# Side-chain swaps in a minibinder against a Maritalea ArsR-type protein

The target is an ArsR-type helix-turn-helix domain-containing protein from Maritalea. The site is mostly helical, combining the N-terminal region of the sequence below with parts of a central and a C-terminal helix.

Target sequence: MLSREQIEDAASLAHAFSSTTRMQILLELLQGERCVEELSKLTEYNAANCSQHLQLLRRLKIVRAFRRGHSNFYCLEHTEHVRSVLCALSQQSEV

Starting 82-residue minibinder: MKKILKKIKKVYETSDNAEAAAIGRVLYFALSRVDEGGASDEEIEENLKEILEDAREKMIETGLGDDESEEALDKLEEELFN

Co-folded model of the target and the binder:
Amino acid sequence: MLSREQIEDAASLAHAFSSTTRMQILLELLQGERCVEELSKLTEYNAANCSQHLQLLRRLKIVRAFRRGHSNFYCLEHTEHVRSVLCALSQQSEV
Amino acid sequence: MKKILKKIKKVYETSDNAEAAAIGRVLYFALSRVDEGGASDEEIEENLKEILEDAREKMIETGLGDDESEEALDKLEEELFN
Repeated sequence: MLSREQIEDAASLAHAFSSTTRMQILLELLQGERCVEELSKLTEYNAANCSQHLQLLRRLKIVRAFRRGHSNFYCLEHTEHVRSVLCALSQQSEV
Repeated sequence: MKKILKKIKKVYETSDNAEAAAIGRVLYFALSRVDEGGASDEEIEENLKEILEDAREKMIETGLGDDESEEALDKLEEELFN
């Protein structure tokens, strides 16, 4: 049986992956750290929309933010499971 | 392997909904560990339902899980239980 924490972690990931917008953001972050403007350009969602989703992903501990120069950048947390799921999806989308 | 795990794997291997496939992979990863621990079919399905129920609750709490999130979960559940 899964613990409370394990159920919570799985539910958080399911929530995070349930949005097309968040999935596109996550797939871009798989390729490297990005600021909000880069994500907006790469995903074709406006910066405010990207920022809302990034804040959710940060609260779910899937991404982290850091400052570089005058901009906030985002990258994936160092969880191998999340990365493996995203890698598998990027290969499927090529087909 | 347990019947439900085979269904989950089929979903993420064949679904045309990328979000449902991603969620399926999350579920497979978590529930495979329960299966490795010797859980019954009933115990695995109970944990599966708990995860999905909690995920829907989070969508309500955050307000960022409206139509898109519900569609992905609905698709996944339809493929698993129909």

All structures and shifts in binding come from computation, and none has been checked by experiment. Each candidate carries swaps in the binder and is compared with the reference, the best design up to that point.

## Arg19 and Glu47

Arginine in place of Glu19, with glutamate in place of Asn47, leaves predicted binding about the same. Arg19 hydrogen-bonds to the backbone of target Ser18, but gives up a bond to target Thr20 and contact with target Phe17 and Met23. Glu47 loses the bond to the backbone of target Leu2. The starting design remains the reference.

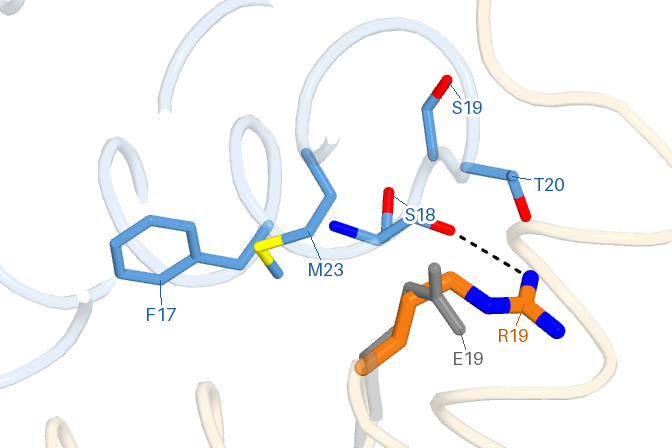
Arginine (orange) in place of Glu19 (gray), with target Phe17, Ser18, Thr20 and Met23 in blue. Each close-up shows one of several predicted models, with close polar atoms joined by dashes; some don't hold up in repeat predictions, and the text doesn't count them.

## Asp43, Val51 and Val55

Aspartate in place of Glu43, with valine in place of both Ile51 and Ala55, gives a poorer predicted binder and is dropped. All three positions keep their partners and Val55 adds target His15, while binder Glu19 loses target Phe17. The shorter Val51 may fill the space against target Ile7, Ala10 and Ala11 less well, though its effect is not isolated.

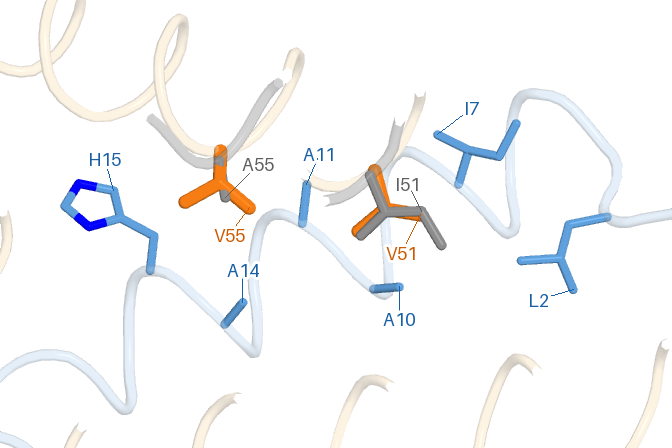
Valine in place of Ile51 and Ala55, near target Ile7, Ala10, Ala11 and His15.

## Glu33 and Ser54

Glutamate in place of Arg33 and serine in place of Asp54 are together computed to be neutral. Both original residues are peripheral. Glu33 only grazes target Gln6, and Ser54 hydrogen-bonds to target Glu8, perhaps gaining little over bonding to water. Neither is kept.

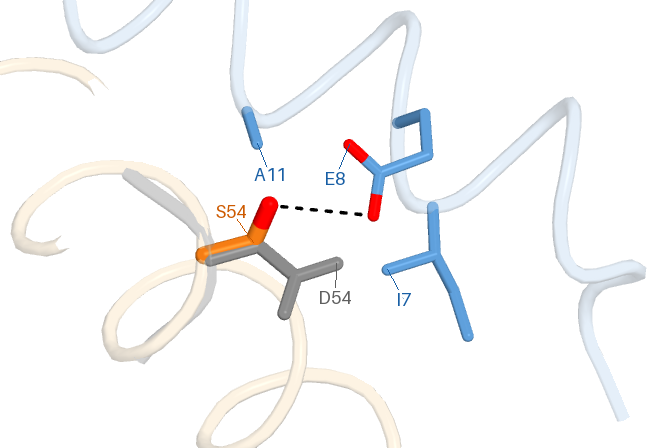
Serine in place of Asp54, near target Ile7, Glu8 and Ala11.

## Asn19, Val25 and Asp69

Asparagine in place of Glu19, valine in place of Arg25 and aspartate in place of Ser69 make a better predicted binder. Asn19 retains the hydrogen bond to target Thr20 and adds bonds to the target backbone at Phe17 and Ser19. Val25 extends a nonpolar contact with target Val85 and Ala88 to Leu89. Asp69 still bonds to target Ser18 and gains a salt bridge with target Arg22. Any of these could contribute, and all three enter the reference.

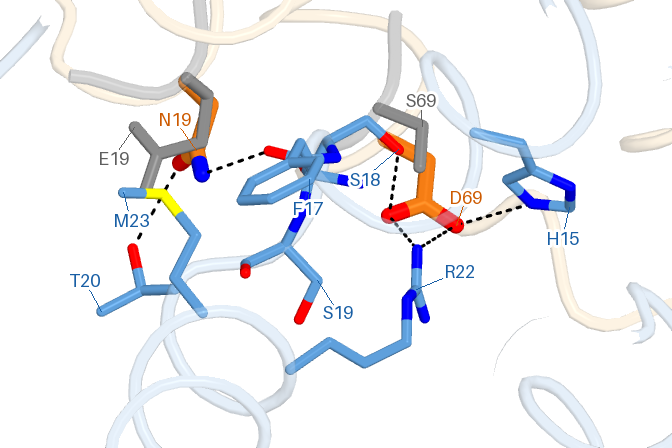
Asparagine in place of Glu19 and aspartate in place of Ser69, near target Phe17 through Thr20 and Arg22.

## Leu23 and Asp68

Leucine in place of Ile23, with aspartate in place of Glu68, is computed to be unfavorable. Leu23 keeps target Ala14 but loses target Ser18. Glu68 hydrogen-bonds to the side chain and backbone of target Thr20, which aspartate, one carbon shorter, apparently cannot reach. The reference stands.

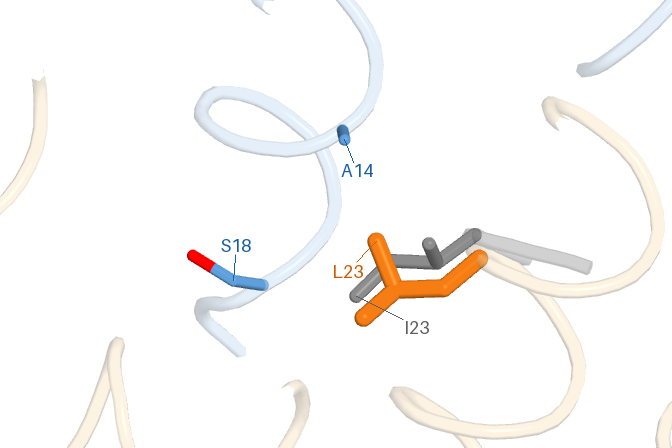
Leucine in place of Ile23, near target Ala14 and Ser18.

## Asp62

Aspartate in place of Thr62 is computed to be favorable and is carried forward. It preserves contact with target Leu56 and adds a salt bridge with target Arg59. As this is the only swap, the new charge pair is the likely explanation.

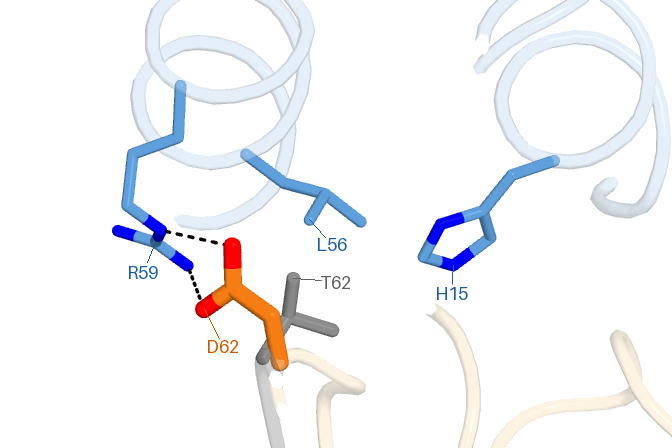
Aspartate in place of Thr62, near target His15, Leu56 and Arg59.

## Ile18 and Met50

With isoleucine in place of Ala18 and methionine in place of Glu50, the candidate is a better predicted binder and becomes the reference. Ile18 rests against target Met23, which alanine scarcely reaches. Met50 offers target Ile7 a nonpolar neighbor instead of a charged one, and binder Asn47 now meets that residue too. Greater hydrophobic burial at either position may be responsible.

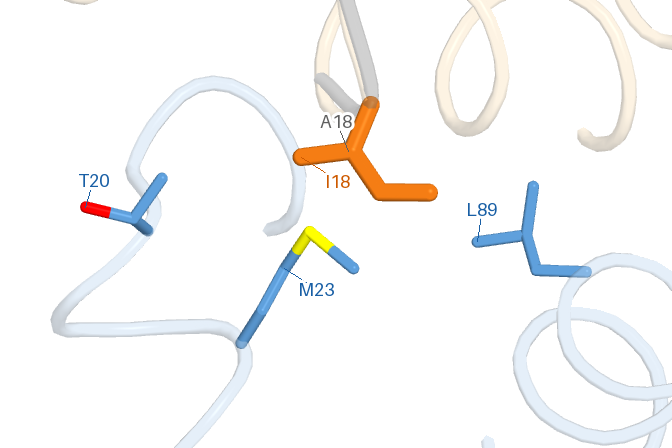
Isoleucine in place of Ala18, near target Thr20, Met23 and Leu89.

## Glu54

Glutamate in place of Asp54 makes little predicted difference and is not adopted. Both acids touch target Ala11 and lie near the like charge of target Glu8. A salt bridge with target Arg4 disappears, suggesting that this pair contributes little.

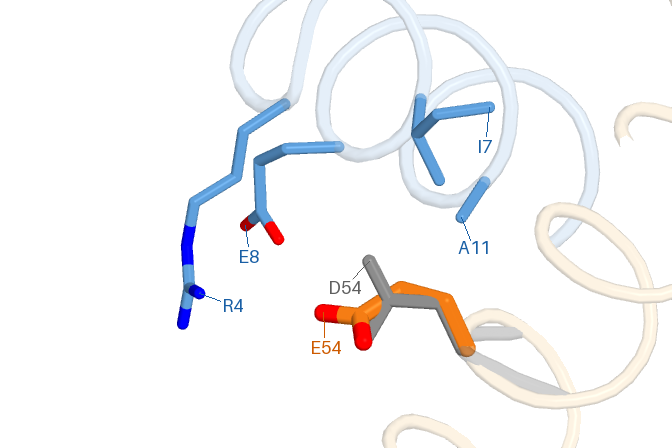
Glutamate in place of Asp54, near target Arg4, Glu8 and Ala11.

## His19, Asn23 and Ala46

Histidine in place of Asn19, asparagine in place of Ile23 and alanine in place of Glu46 yield a far poorer predicted binder, which is discarded. His19 adds contacts with target Thr20 and Met23, while Ala46 loses target Met1. Asn23 hydrogen-bonds to target Ser18 but sets a polar amide against target Ala14. Shielding that amide from water may be costly, although the swaps cannot be separated.

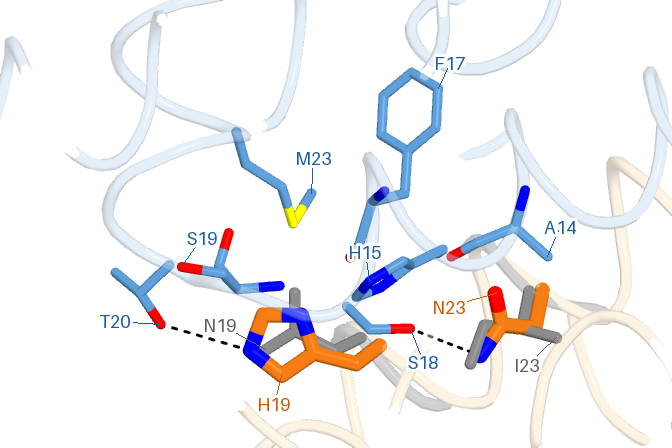
Histidine in place of Asn19 and asparagine in place of Ile23, near target Ala14, Ser18, Thr20 and Met23.

## Phe25, Met26 and Ser68

Combining phenylalanine in place of Val25, methionine in place of Val26 and serine in place of Glu68 is computed to be strongly unfavorable. Met26 gains target Phe17, but Phe25 loses target Leu89, and Ser68 forfeits hydrogen bonds to target Ser19 and Thr20. Binder Ile18 also leaves target Met23, so the added bulk may displace the helix. None is retained.

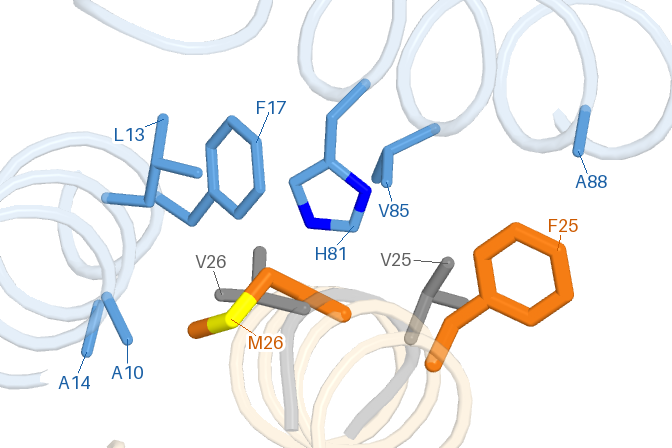
Phenylalanine in place of Val25 and methionine in place of Val26, near target Leu13, Phe17, Val85 and Ala88.

## Gln13

Glutamine in place of Glu13 is computed to be neutral, leaving the reference unchanged. A backbone hydrogen bond with target Gln92 gives way to a marginal contact, so that bond appears dispensable.

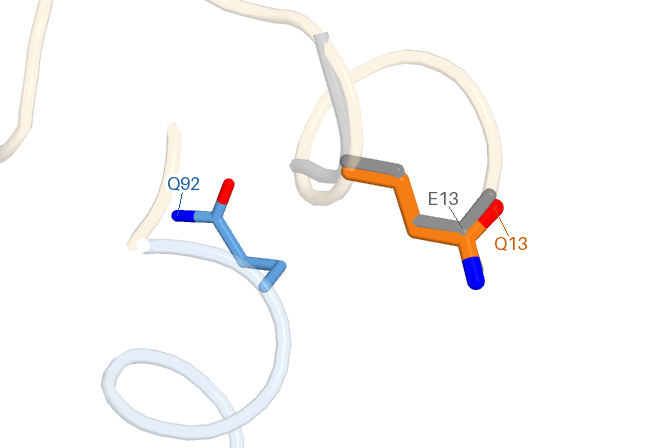
Glutamine in place of Glu13, near target Gln92.

## Asp59

Aspartate in place of Met59 produces a poorer predicted binder and is set aside. Both residues contact target His15, but a short carboxylate probably covers the ring less well and is harder to bury. Elsewhere, binder Asp62 gains a hydrogen bond to that histidine, while binder Glu68 loses one to target Ser19.

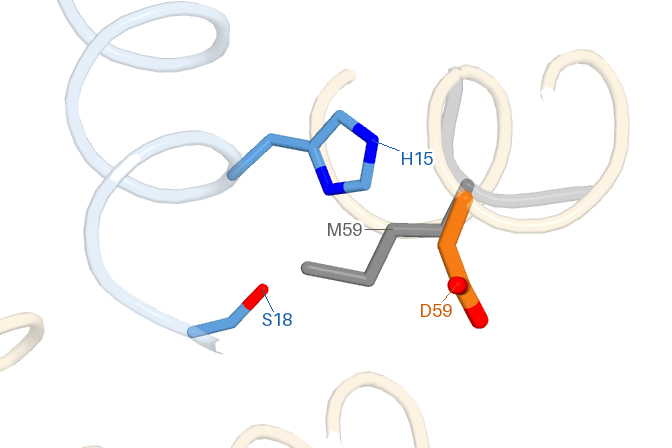
Aspartate in place of Met59, near target His15 and Ser18.

## Ala14 and Ser23

Alanine in place of Thr14, with serine in place of Ile23, is computed to be highly unfavorable and is rejected. Binder position 14 has no lasting target contact in either form. Ser23 hydrogen-bonds to the backbone of target Ala14 but offers much less nonpolar surface, the likelier cause. Binder Asp69 also loses its contact with target His15 and its bond to target Ser18.

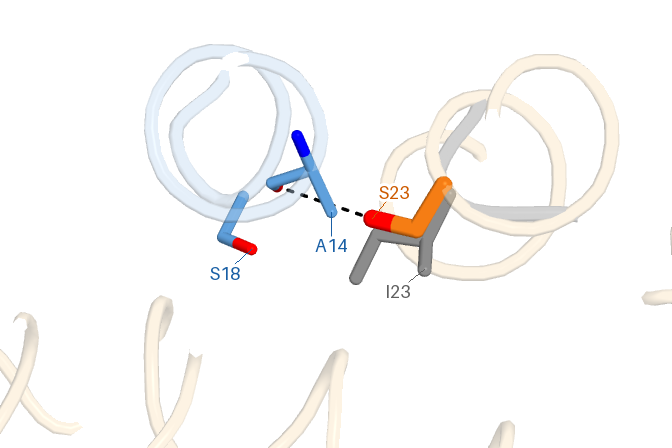
Serine in place of Ile23, near target Ala14 and Ser18.

## Glu15

Glutamate in place of Ser15 gives a comparable predicted binder and is not kept. Neither side chain engages the target consistently from this loop.

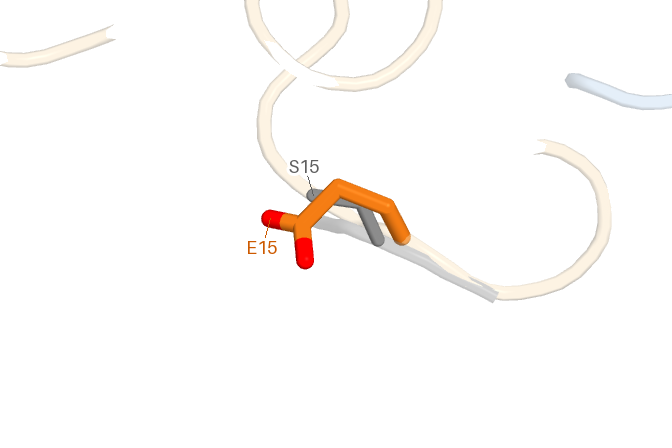
Glutamate in place of Ser15, with no target residue close enough to draw.

## Ile59

With isoleucine in place of Met59, predicted binding is essentially unchanged, and methionine stays. Isoleucine maintains contact with target His15. Given the aspartate result, nonpolar character seems to matter more here than exact shape.

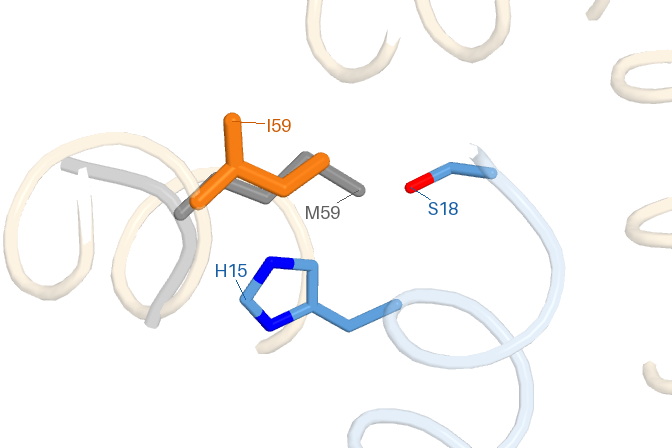
Isoleucine in place of Met59, near target His15 and Ser18.

## Ala34 and Leu55

Alanine in place of Val34, with leucine in place of Ala55, is computed to be favorable, and both join the reference. Ala34 still touches target Leu2. Position 55 trades target Ala11 for target Ala14 and His15, plausibly filling space that alanine leaves open, though neither swap is tested alone. The gain comes despite a lost hydrogen bond between binder Asp69 and target Ser18.

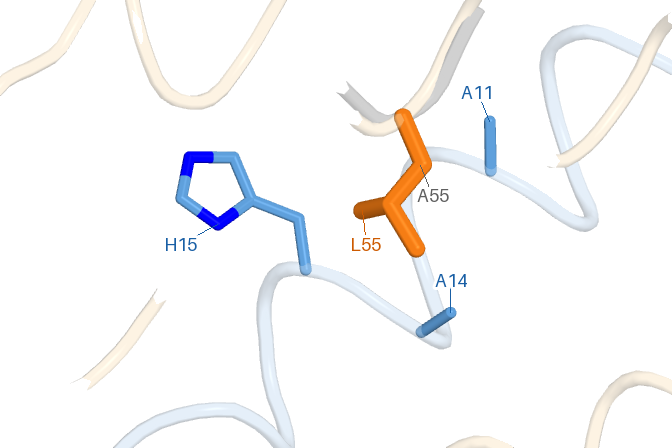
Leucine in place of Ala55, near target Ala11, Ala14 and His15.

## Leu21 and Val51

Leucine in place of Ala21 and valine in place of Ile51 make a much poorer predicted binder, so the reference holds. Leu21 reaches target Leu89 while binder Val25 loses it, suggesting crowding, and binder Asn19 no longer lies against target Ser18 and Ser19. Val51 keeps the partners of isoleucine with less bulk and may add to the loss.

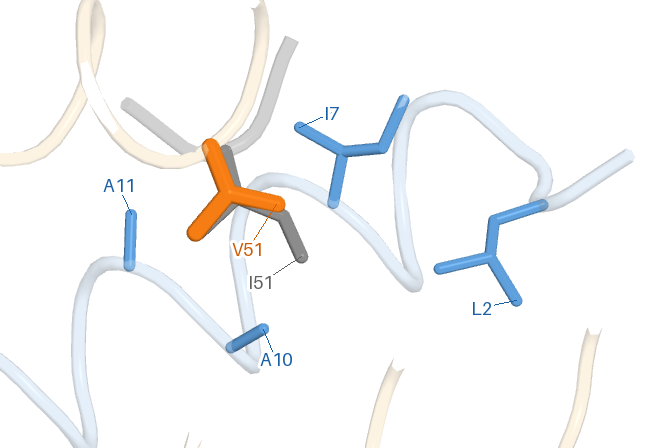
Valine in place of Ile51, near target Ile7, Ala10 and Ala11.

## Glu15, Glu33 and Thr47

Glutamate in place of both Ser15 and Arg33, with threonine in place of Asn47, is computed to be unfavorable and is not adopted. Both glutamates are peripheral and occur in earlier neutral candidates. Thr47 keeps contact with target Leu2 and Ile7 but loses the hydrogen bond to the Leu2 backbone. The earlier Glu47 candidate loses that bond without a net penalty, so this explanation is uncertain.

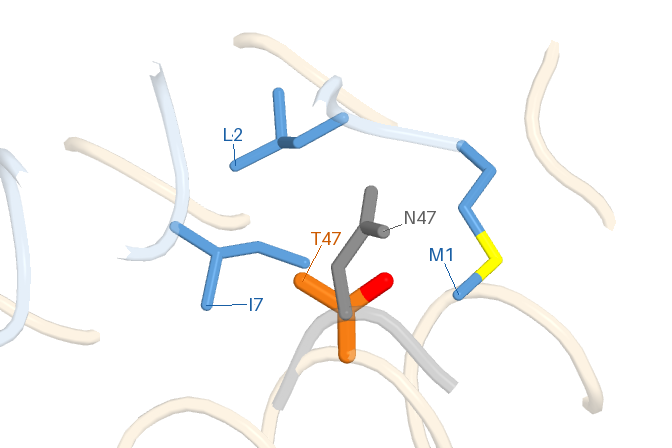
Threonine in place of Asn47, near target Met1, Leu2 and Ile7.

## The resulting design

The best design is the candidate that introduces Ala34 and Leu55, which also carries Ile18, Asn19, Val25, Met50, Asp62 and Asp69. It is a far better predicted binder than the start, and its interface is modelled with confidence.

Final sequence: MKKILKKIKKVYETSDNINAAAIGVVLYFALSRADEGGASDEEIEENLKMILEDLREKMIEDGLGDDEDEEALDKLEEELFN

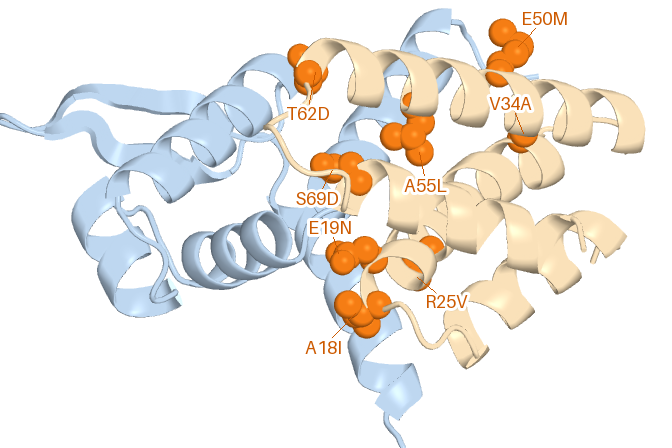
The final complex, with the target pale blue, the binder pale orange and side chains that differ from the start as orange spheres.

## What the target favors

The predictions favor an aliphatic core on the binder's second and third helices. On the second, Ile18 meets target Met23, Ile23 and Val26 cover target Ala14, and Val25 faces target Val85, Ala88 and Leu89. On the third, Met50 and Ile51 cover target Ile7, while Leu55 and methionine or isoleucine at 59 lie against target His15.

Around this core, they favor acids at binder positions 62 and 69, opposite target Arg59 and Arg22. Asparagine at 19 and glutamate at 68 supply hydrogen bonds to the target stretch from Phe17 to Thr20. Among the retained swaps, only Asp62 is shown to help on its own. Binder positions 13, 15 and 54 tolerate the swaps tried.

The predictions argue against aspartate at binder position 59. With less certainty, because the swaps come in groups, they also disfavor replacing Ile23, especially with a polar residue, shortening Ile51 or Glu68, placing threonine at 47, and adding bulk at 21, 25 or 26.